# Substitutions in a nanobody designed against a CLSI-I-like subtilisin inhibitor

The target was a CLSI-I-like subtilisin inhibitor from Malvales, or possibly one domain of it: MAENQHSQPSEKQPGESTDSTPVLPRTYGSLLGSNTPPKMEWPELVGLTPAEAETKIKEDMPRVHIQVVQANSFVTMDFNQGRVRLFLDPSGKVQRLPRIG

The starting binder was a 121-residue nanobody (VHH): EVQLVESGGRLVRTGGSLRLSCAASGDTFSIDSVGWFRQAPGKEREVVAEIYPRYGVTWHADFVKGRFTISRDNAKNTVYLQMNSLKPEDTAVYYCAALLYDNYSGEWDHWGQGTQVTVSS

In silico complex, binder last:
């Protein structure tokens, strides 16, 4: 069903003759530098319980899915914009900086 | 590629202090966090502390809180572990490890070769 007569141009010049990259962080929002991007990281939650962290994240993003990850557990290697993983230390507190993904 | 080199491990007496260094080189702009780990003979490697050098945010395992402090010097691309009030059970090989920004799995990307800390009675 997708037969279109679309013009093909891939000639879209990658127009960023740029200085390429080593300065680009791999976090979302970095290219724009904008003070409007949605919150993507919660550094202030390191050391809190998962319940406290979930509460604060849900205040910022009420529909986000929180995945609690126990110490030494495997997770999938995907990126998910609707998810925040809480990586816990062995005592059950948030060890890693929580962020979307 | 990122390379990590630990230094500073040595023999110290119980109650003594020691500072370990983890010098990073290579593509250091890709580093998101640095952690200190330790492994005593016959035991599993365990995380001791972690720092996000860009933010200065730190985490310490409960068994070292009040005794060990992770810190950084970004101009030198170096992370430190200050260890005070050392006990014989702190005897281990200490490793630093780096986690890169694009790693969403939580498995650490690069490891140093380790530095031995021995705490004698």

In the starting model, the binder's CDR2 lay against target residues E41, P43, V46, D89, Q95, R96 and L97. Binder D32 and E50 formed salt bridges with target R99 and R96, respectively, while CDR3 reached target F74, M77, F79, R85 and R96. Numbering is sequential along each chain and follows no antibody scheme.

Each step tested one binder substitution against the template, meaning the best design so far. All structures and outcomes were computed, and none was confirmed by experiment.

## Step 1: S105Y

S105 in CDR3 rested against target M77. With tyrosine in its place, the design ranked about the same, and the template kept serine. The ring only grazed target V75, T76, M77 and F87, so its extra surface probably found nowhere to settle.

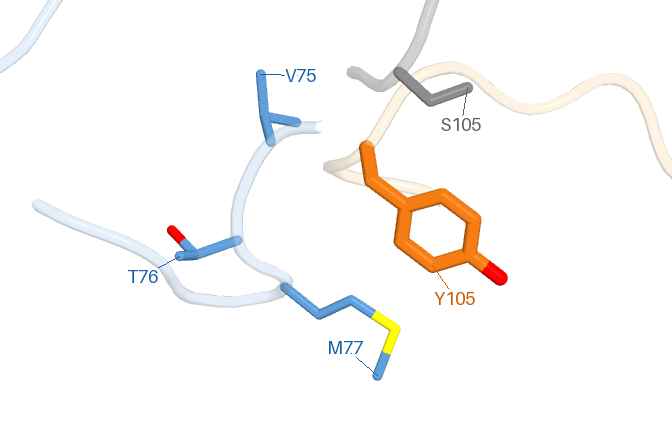
S105Y, with the old side chain in gray, the new one in orange, and target V75, T76 and M77 in blue. The close-ups each come from a single predicted structure, whose polar contacts are dashed; some don't hold up in repeat predictions, and the text doesn't count them.

## Step 2: L99E

L99, also in CDR3, lay against target R96. Replacing it with glutamate was predicted to boost binding, and L99E entered the template. The pose shifted, and E99 formed a salt bridge with R96. Leucine could offer the arginine only a nonpolar surface, so pairing with its positive charge is the likely source of the gain.

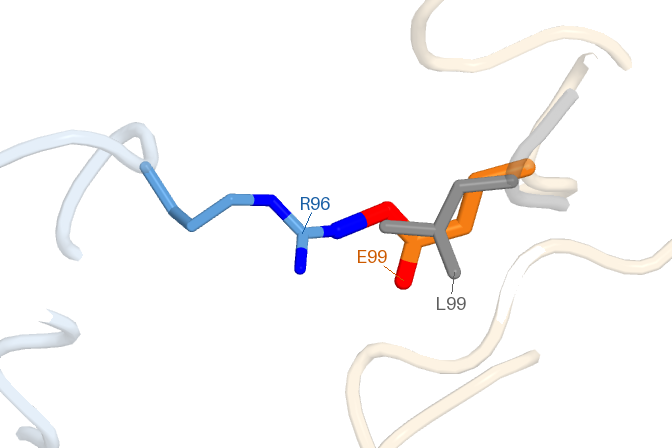
L99E beside target R96.

## Step 3: Y52L

Y52 in CDR2 packed against target L97 and hydrogen bonded to its backbone. With leucine there, the modelled interaction got far weaker, and tyrosine stayed. The variant could not be placed reliably on the target. Leucine is hydrophobic but has neither the ring nor the hydroxyl, and either loss could have mattered.

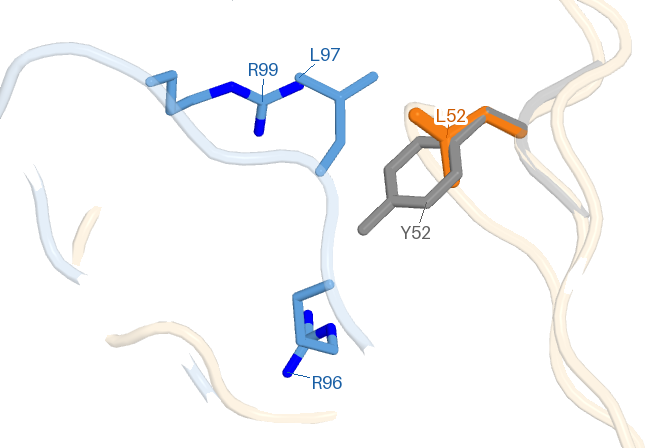
Y52L laid onto the template's pose, with target R96, L97 and R99.

## Step 4: W59Y

W59 in CDR2 hydrogen bonded to target D89 and leaned on both D89 and Q95. The tyrosine variant ranked lower and was set aside. Y59 kept those contacts in a shifted pose, while binder S33 gained a hydrogen bond to target R96 and binder D62 a salt bridge with target K93. These contacts do not explain the drop, though a single ring may fill the site less well than tryptophan's fused pair.

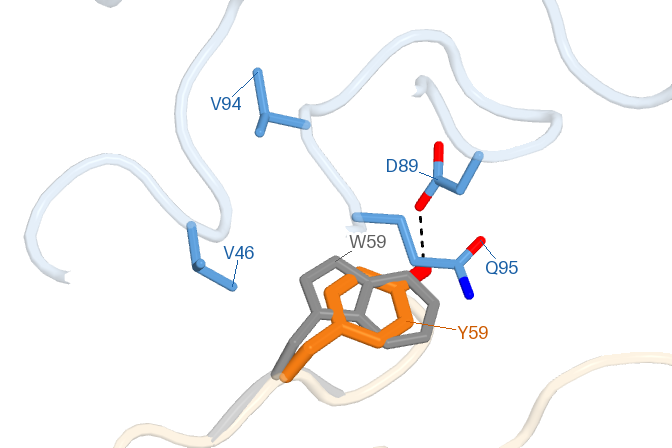
W59Y near target V46, D89, V94 and Q95, with the old binder laid onto the new pose.

## Step 5: Y55I

Y55 in CDR2 sat against target E41, P43 and L97, with a hydrogen bond to E41. Isoleucine was predicted to diminish binding and was not kept. Of those partners, I55 retained only P43. As the pose moved, binder V57 lost its contact with target P43, although binder W59 picked up target V46 and binder Y104 gained a backbone hydrogen bond to target R85. The shorter, branched side chain probably could not span P43 and L97.

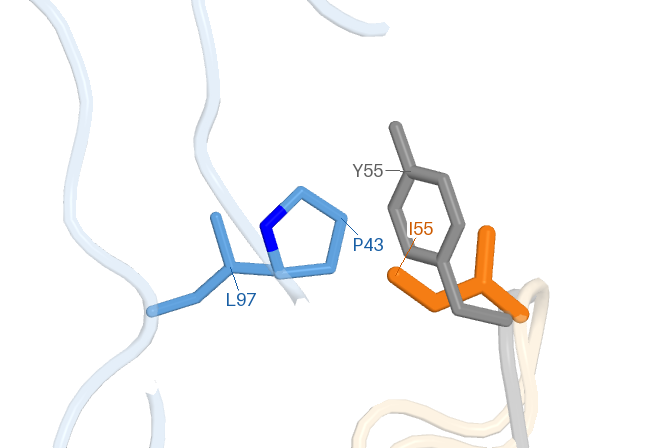
Y55I near target P43 and L97, with the old binder laid onto the new pose.

## Step 6: W59T

Binder W59, the partner of target D89 and Q95, was next changed to threonine. This variant was expected to be a far weaker binder, leaving the template unchanged. No dependable pose emerged. Threonine can donate a hydrogen bond, but it presumably lacked the reach and broad face of tryptophan.

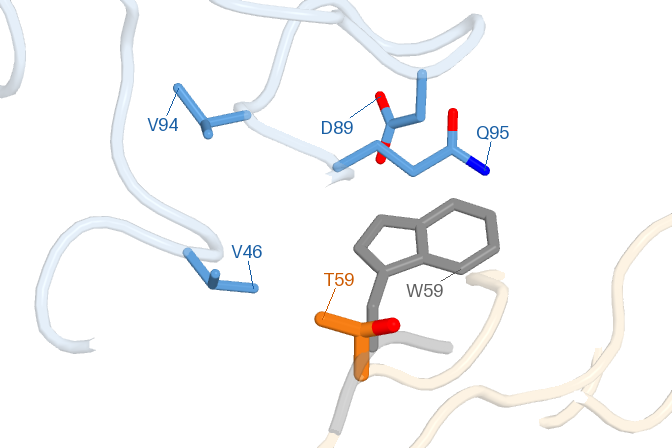
W59T with target V46, D89, V94 and Q95.

## Step 7: W59S

Serine then replaced the same tryptophan beside target D89 and Q95. The design ranked far lower and was dropped. Its position on the target was uncertain, consistent with the idea that a small hydroxyl side chain leaves too much of this surface uncovered.

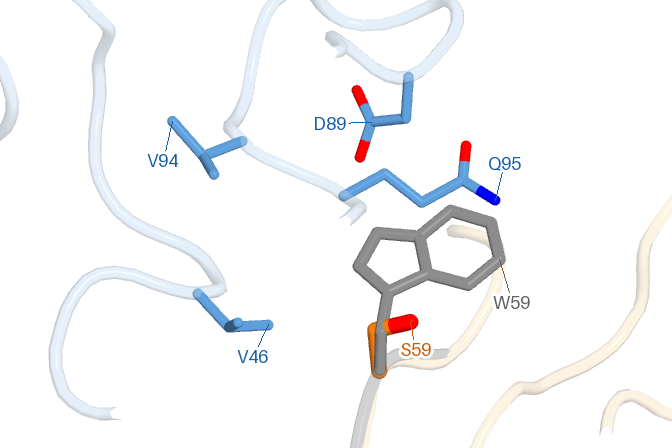
W59S laid onto the template's pose, with target V46, D89, V94 and Q95.

## Step 8: W59N

Asparagine put an amide where binder W59 had met target D89 and Q95. The modelled interaction became much weaker, so tryptophan remained. Again there was no trustworthy pose. Both side chains carry an NH donor, which suggests that a donor alone was insufficient. Among the replacements here, aromatic tyrosine cost the least.

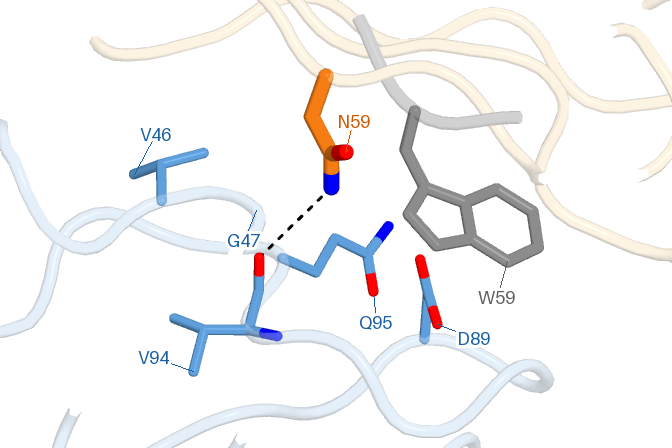
W59N with target V46, G47, D89, V94 and Q95.

## Step 9: V57Y

V57 in CDR2 nestled against target P43 and V46. Exchanging it for tyrosine was predicted to diminish binding sharply, and valine was retained. The complex had no well-defined arrangement. A plausible reading is that the large ring could not fit where a compact side chain had met these two nonpolar residues.

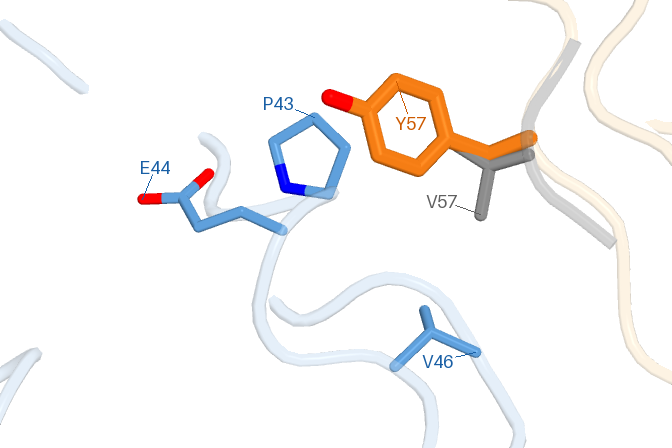
V57Y beside target P43, E44 and V46.

## Step 10: G106E

G106 in CDR3 hydrogen bonded through its backbone to target R96. The glutamate variant was expected to be a stronger binder, and the template became L99E/G106E. The pose shifted, yet E106 made no consistent contact with the target, so direct contacts do not account for the gain. Replacing flexible glycine may have restrained the loop, or the negative charge may have suited the target's arginines from a distance.

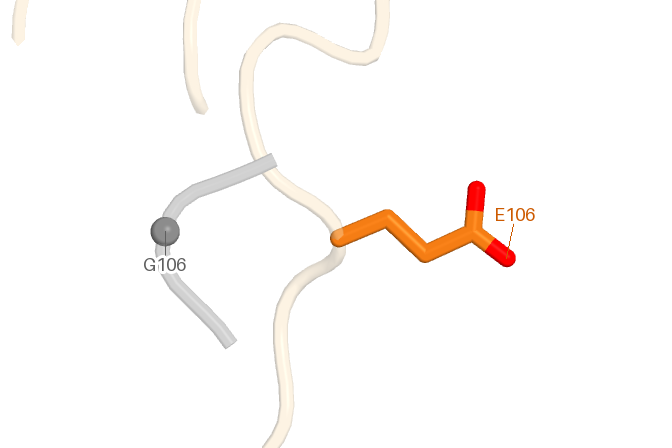
G106E with the old binder laid onto the new pose and no target residue close enough to draw.

## Step 11: Y52V

In this template, binder Y52 packed against target R96 and L97 and hydrogen bonded to R96 and the L97 backbone. With valine, the design ranked far lower and was discarded. As with leucine, no reliable pose was found. Together, the two results suggest that an aliphatic side chain cannot stand in for this tyrosine, though they do not separate the roles of ring and hydroxyl.

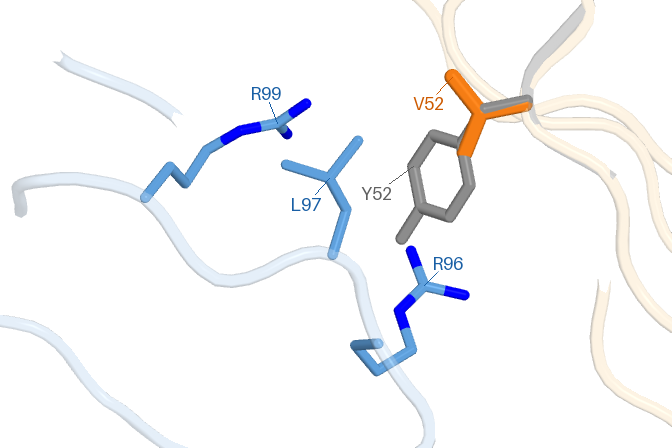
Y52V laid onto the template's pose, with target R96, L97 and R99.

## Step 12: S33V

S33 in CDR1 made only glancing contact with target R96. When it became valine, the modelled interaction got stronger, giving the template S33V/L99E/G106E. The pose shifted, but V33 still just brushed R96, leaving no clear explanation in the contacts. Valine might have improved packing within the binder and so helped position its neighbors.

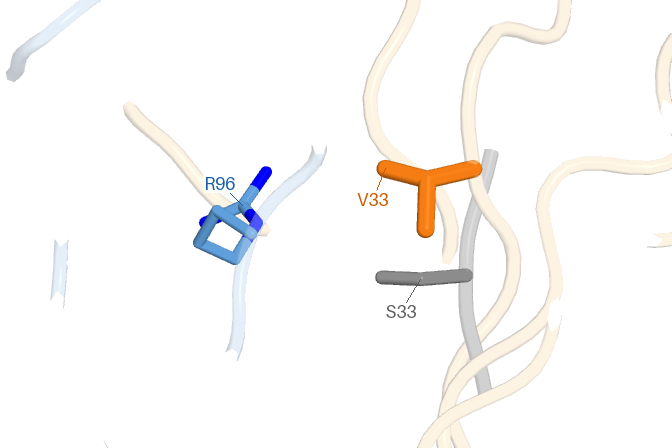
S33V beside target R96.

## Step 13: D102Y

D102 in CDR3 had no persistent partner on the target. Tyrosine left predicted binding essentially unchanged and was not carried forward. Y102 found no partner either, which is probably why such a large change in size and charge mattered so little.

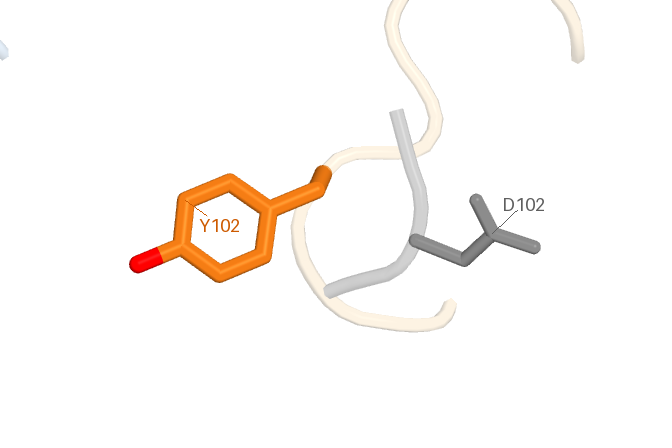
D102Y, with no target residue close enough to draw.

## Step 14: V57I

Isoleucine added a single carbon to binder V57, which sat against target P43 and V46. The variant was expected to be a much weaker binder, and the template kept valine. I57 touched the same two residues in a shifted pose, so the contacts alone do not explain the loss. Since isoleucine and tyrosine are both larger than valine, a tight limit on space is a reasonable inference.

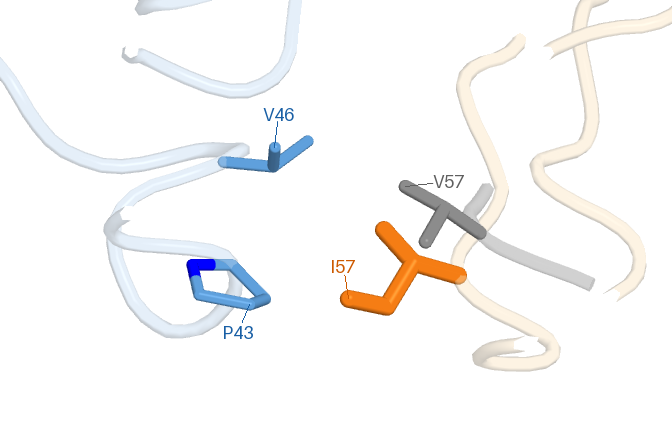
V57I beside target P43 and V46.

## Step 15: E107D

E107 in CDR3, by now only skimming target R96, was shortened to aspartate. The design ranked about level with the template, which stayed as it was. The pose moved, and D107 had no stable target contact. The charge was preserved, and the faint contact with R96 had apparently contributed little.

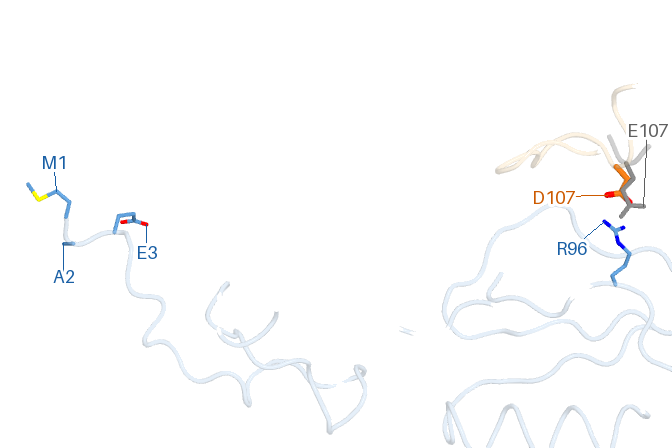
E107D with target M1, A2, E3 and R96.

## Step 16: Y55F

Binder Y55 hydrogen bonded to target E41 and lay across P43 and L97. Phenylalanine removed just its hydroxyl. The modelled interaction stayed about as strong, and the template kept tyrosine. In a shifted pose, F55 lost the hydrogen bond but held on to P43 and L97. Set beside Y55I, this suggests that the ring mattered more than the bond to E41.

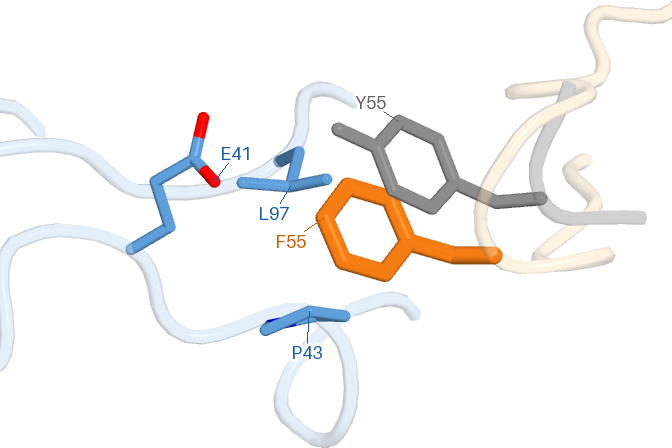
Y55F with target E41, P43 and L97.

## The S33V/L99E/G106E design

The best design overall carried S33V/L99E/G106E and ranked far higher than the start, with an interface predicted at moderate confidence.

Its sequence was: EVQLVESGGRLVRTGGSLRLSCAASGDTFSIDVVGWFRQAPGKEREVVAEIYPRYGVTWHADFVKGRFTISRDNAKNTVYLQMNSLKPEDTAVYYCAAELYDNYSEEWDHWGQGTQVTVSS

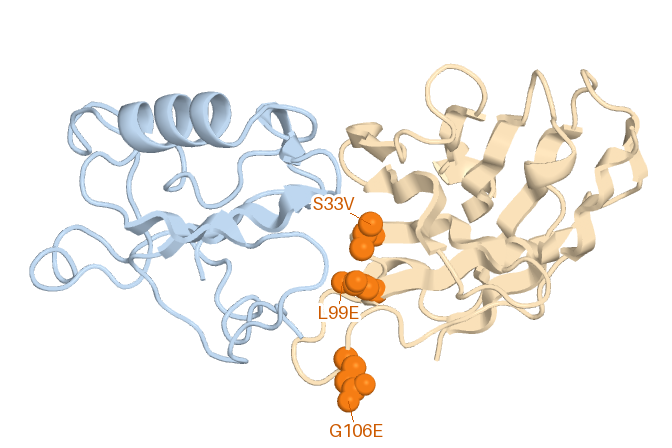
The whole complex, with the target in pale blue, the binder in pale orange and the S33V/L99E/G106E side chains as orange spheres.

## What this target wants from a binder

The predictions favored an interface carried by four CDR2 positions. Binder position 52 did best with tyrosine, which met target R96 and L97, and position 59 with tryptophan against target D89 and Q95. Position 55 appeared to need an aromatic ring across target P43 and L97, with the hydroxyl optional. Position 57 favored compact valine against target P43 and V46.

Around that core, the models paired acidic side chains with the target's arginines: binder E50 and E99 with R96, and binder D32 with R99. Of these, only position 99 was varied, and glutamate ranked above leucine. Binder V33 and E106 were also favored, possibly for indirect reasons.

The predictions argued against aliphatic replacements at binder positions 52 and 55, small polar residues at 59, and extra bulk at 57. Tyrosine at 102 or 105 and aspartate at 107 found no firm target contact and brought no predicted benefit.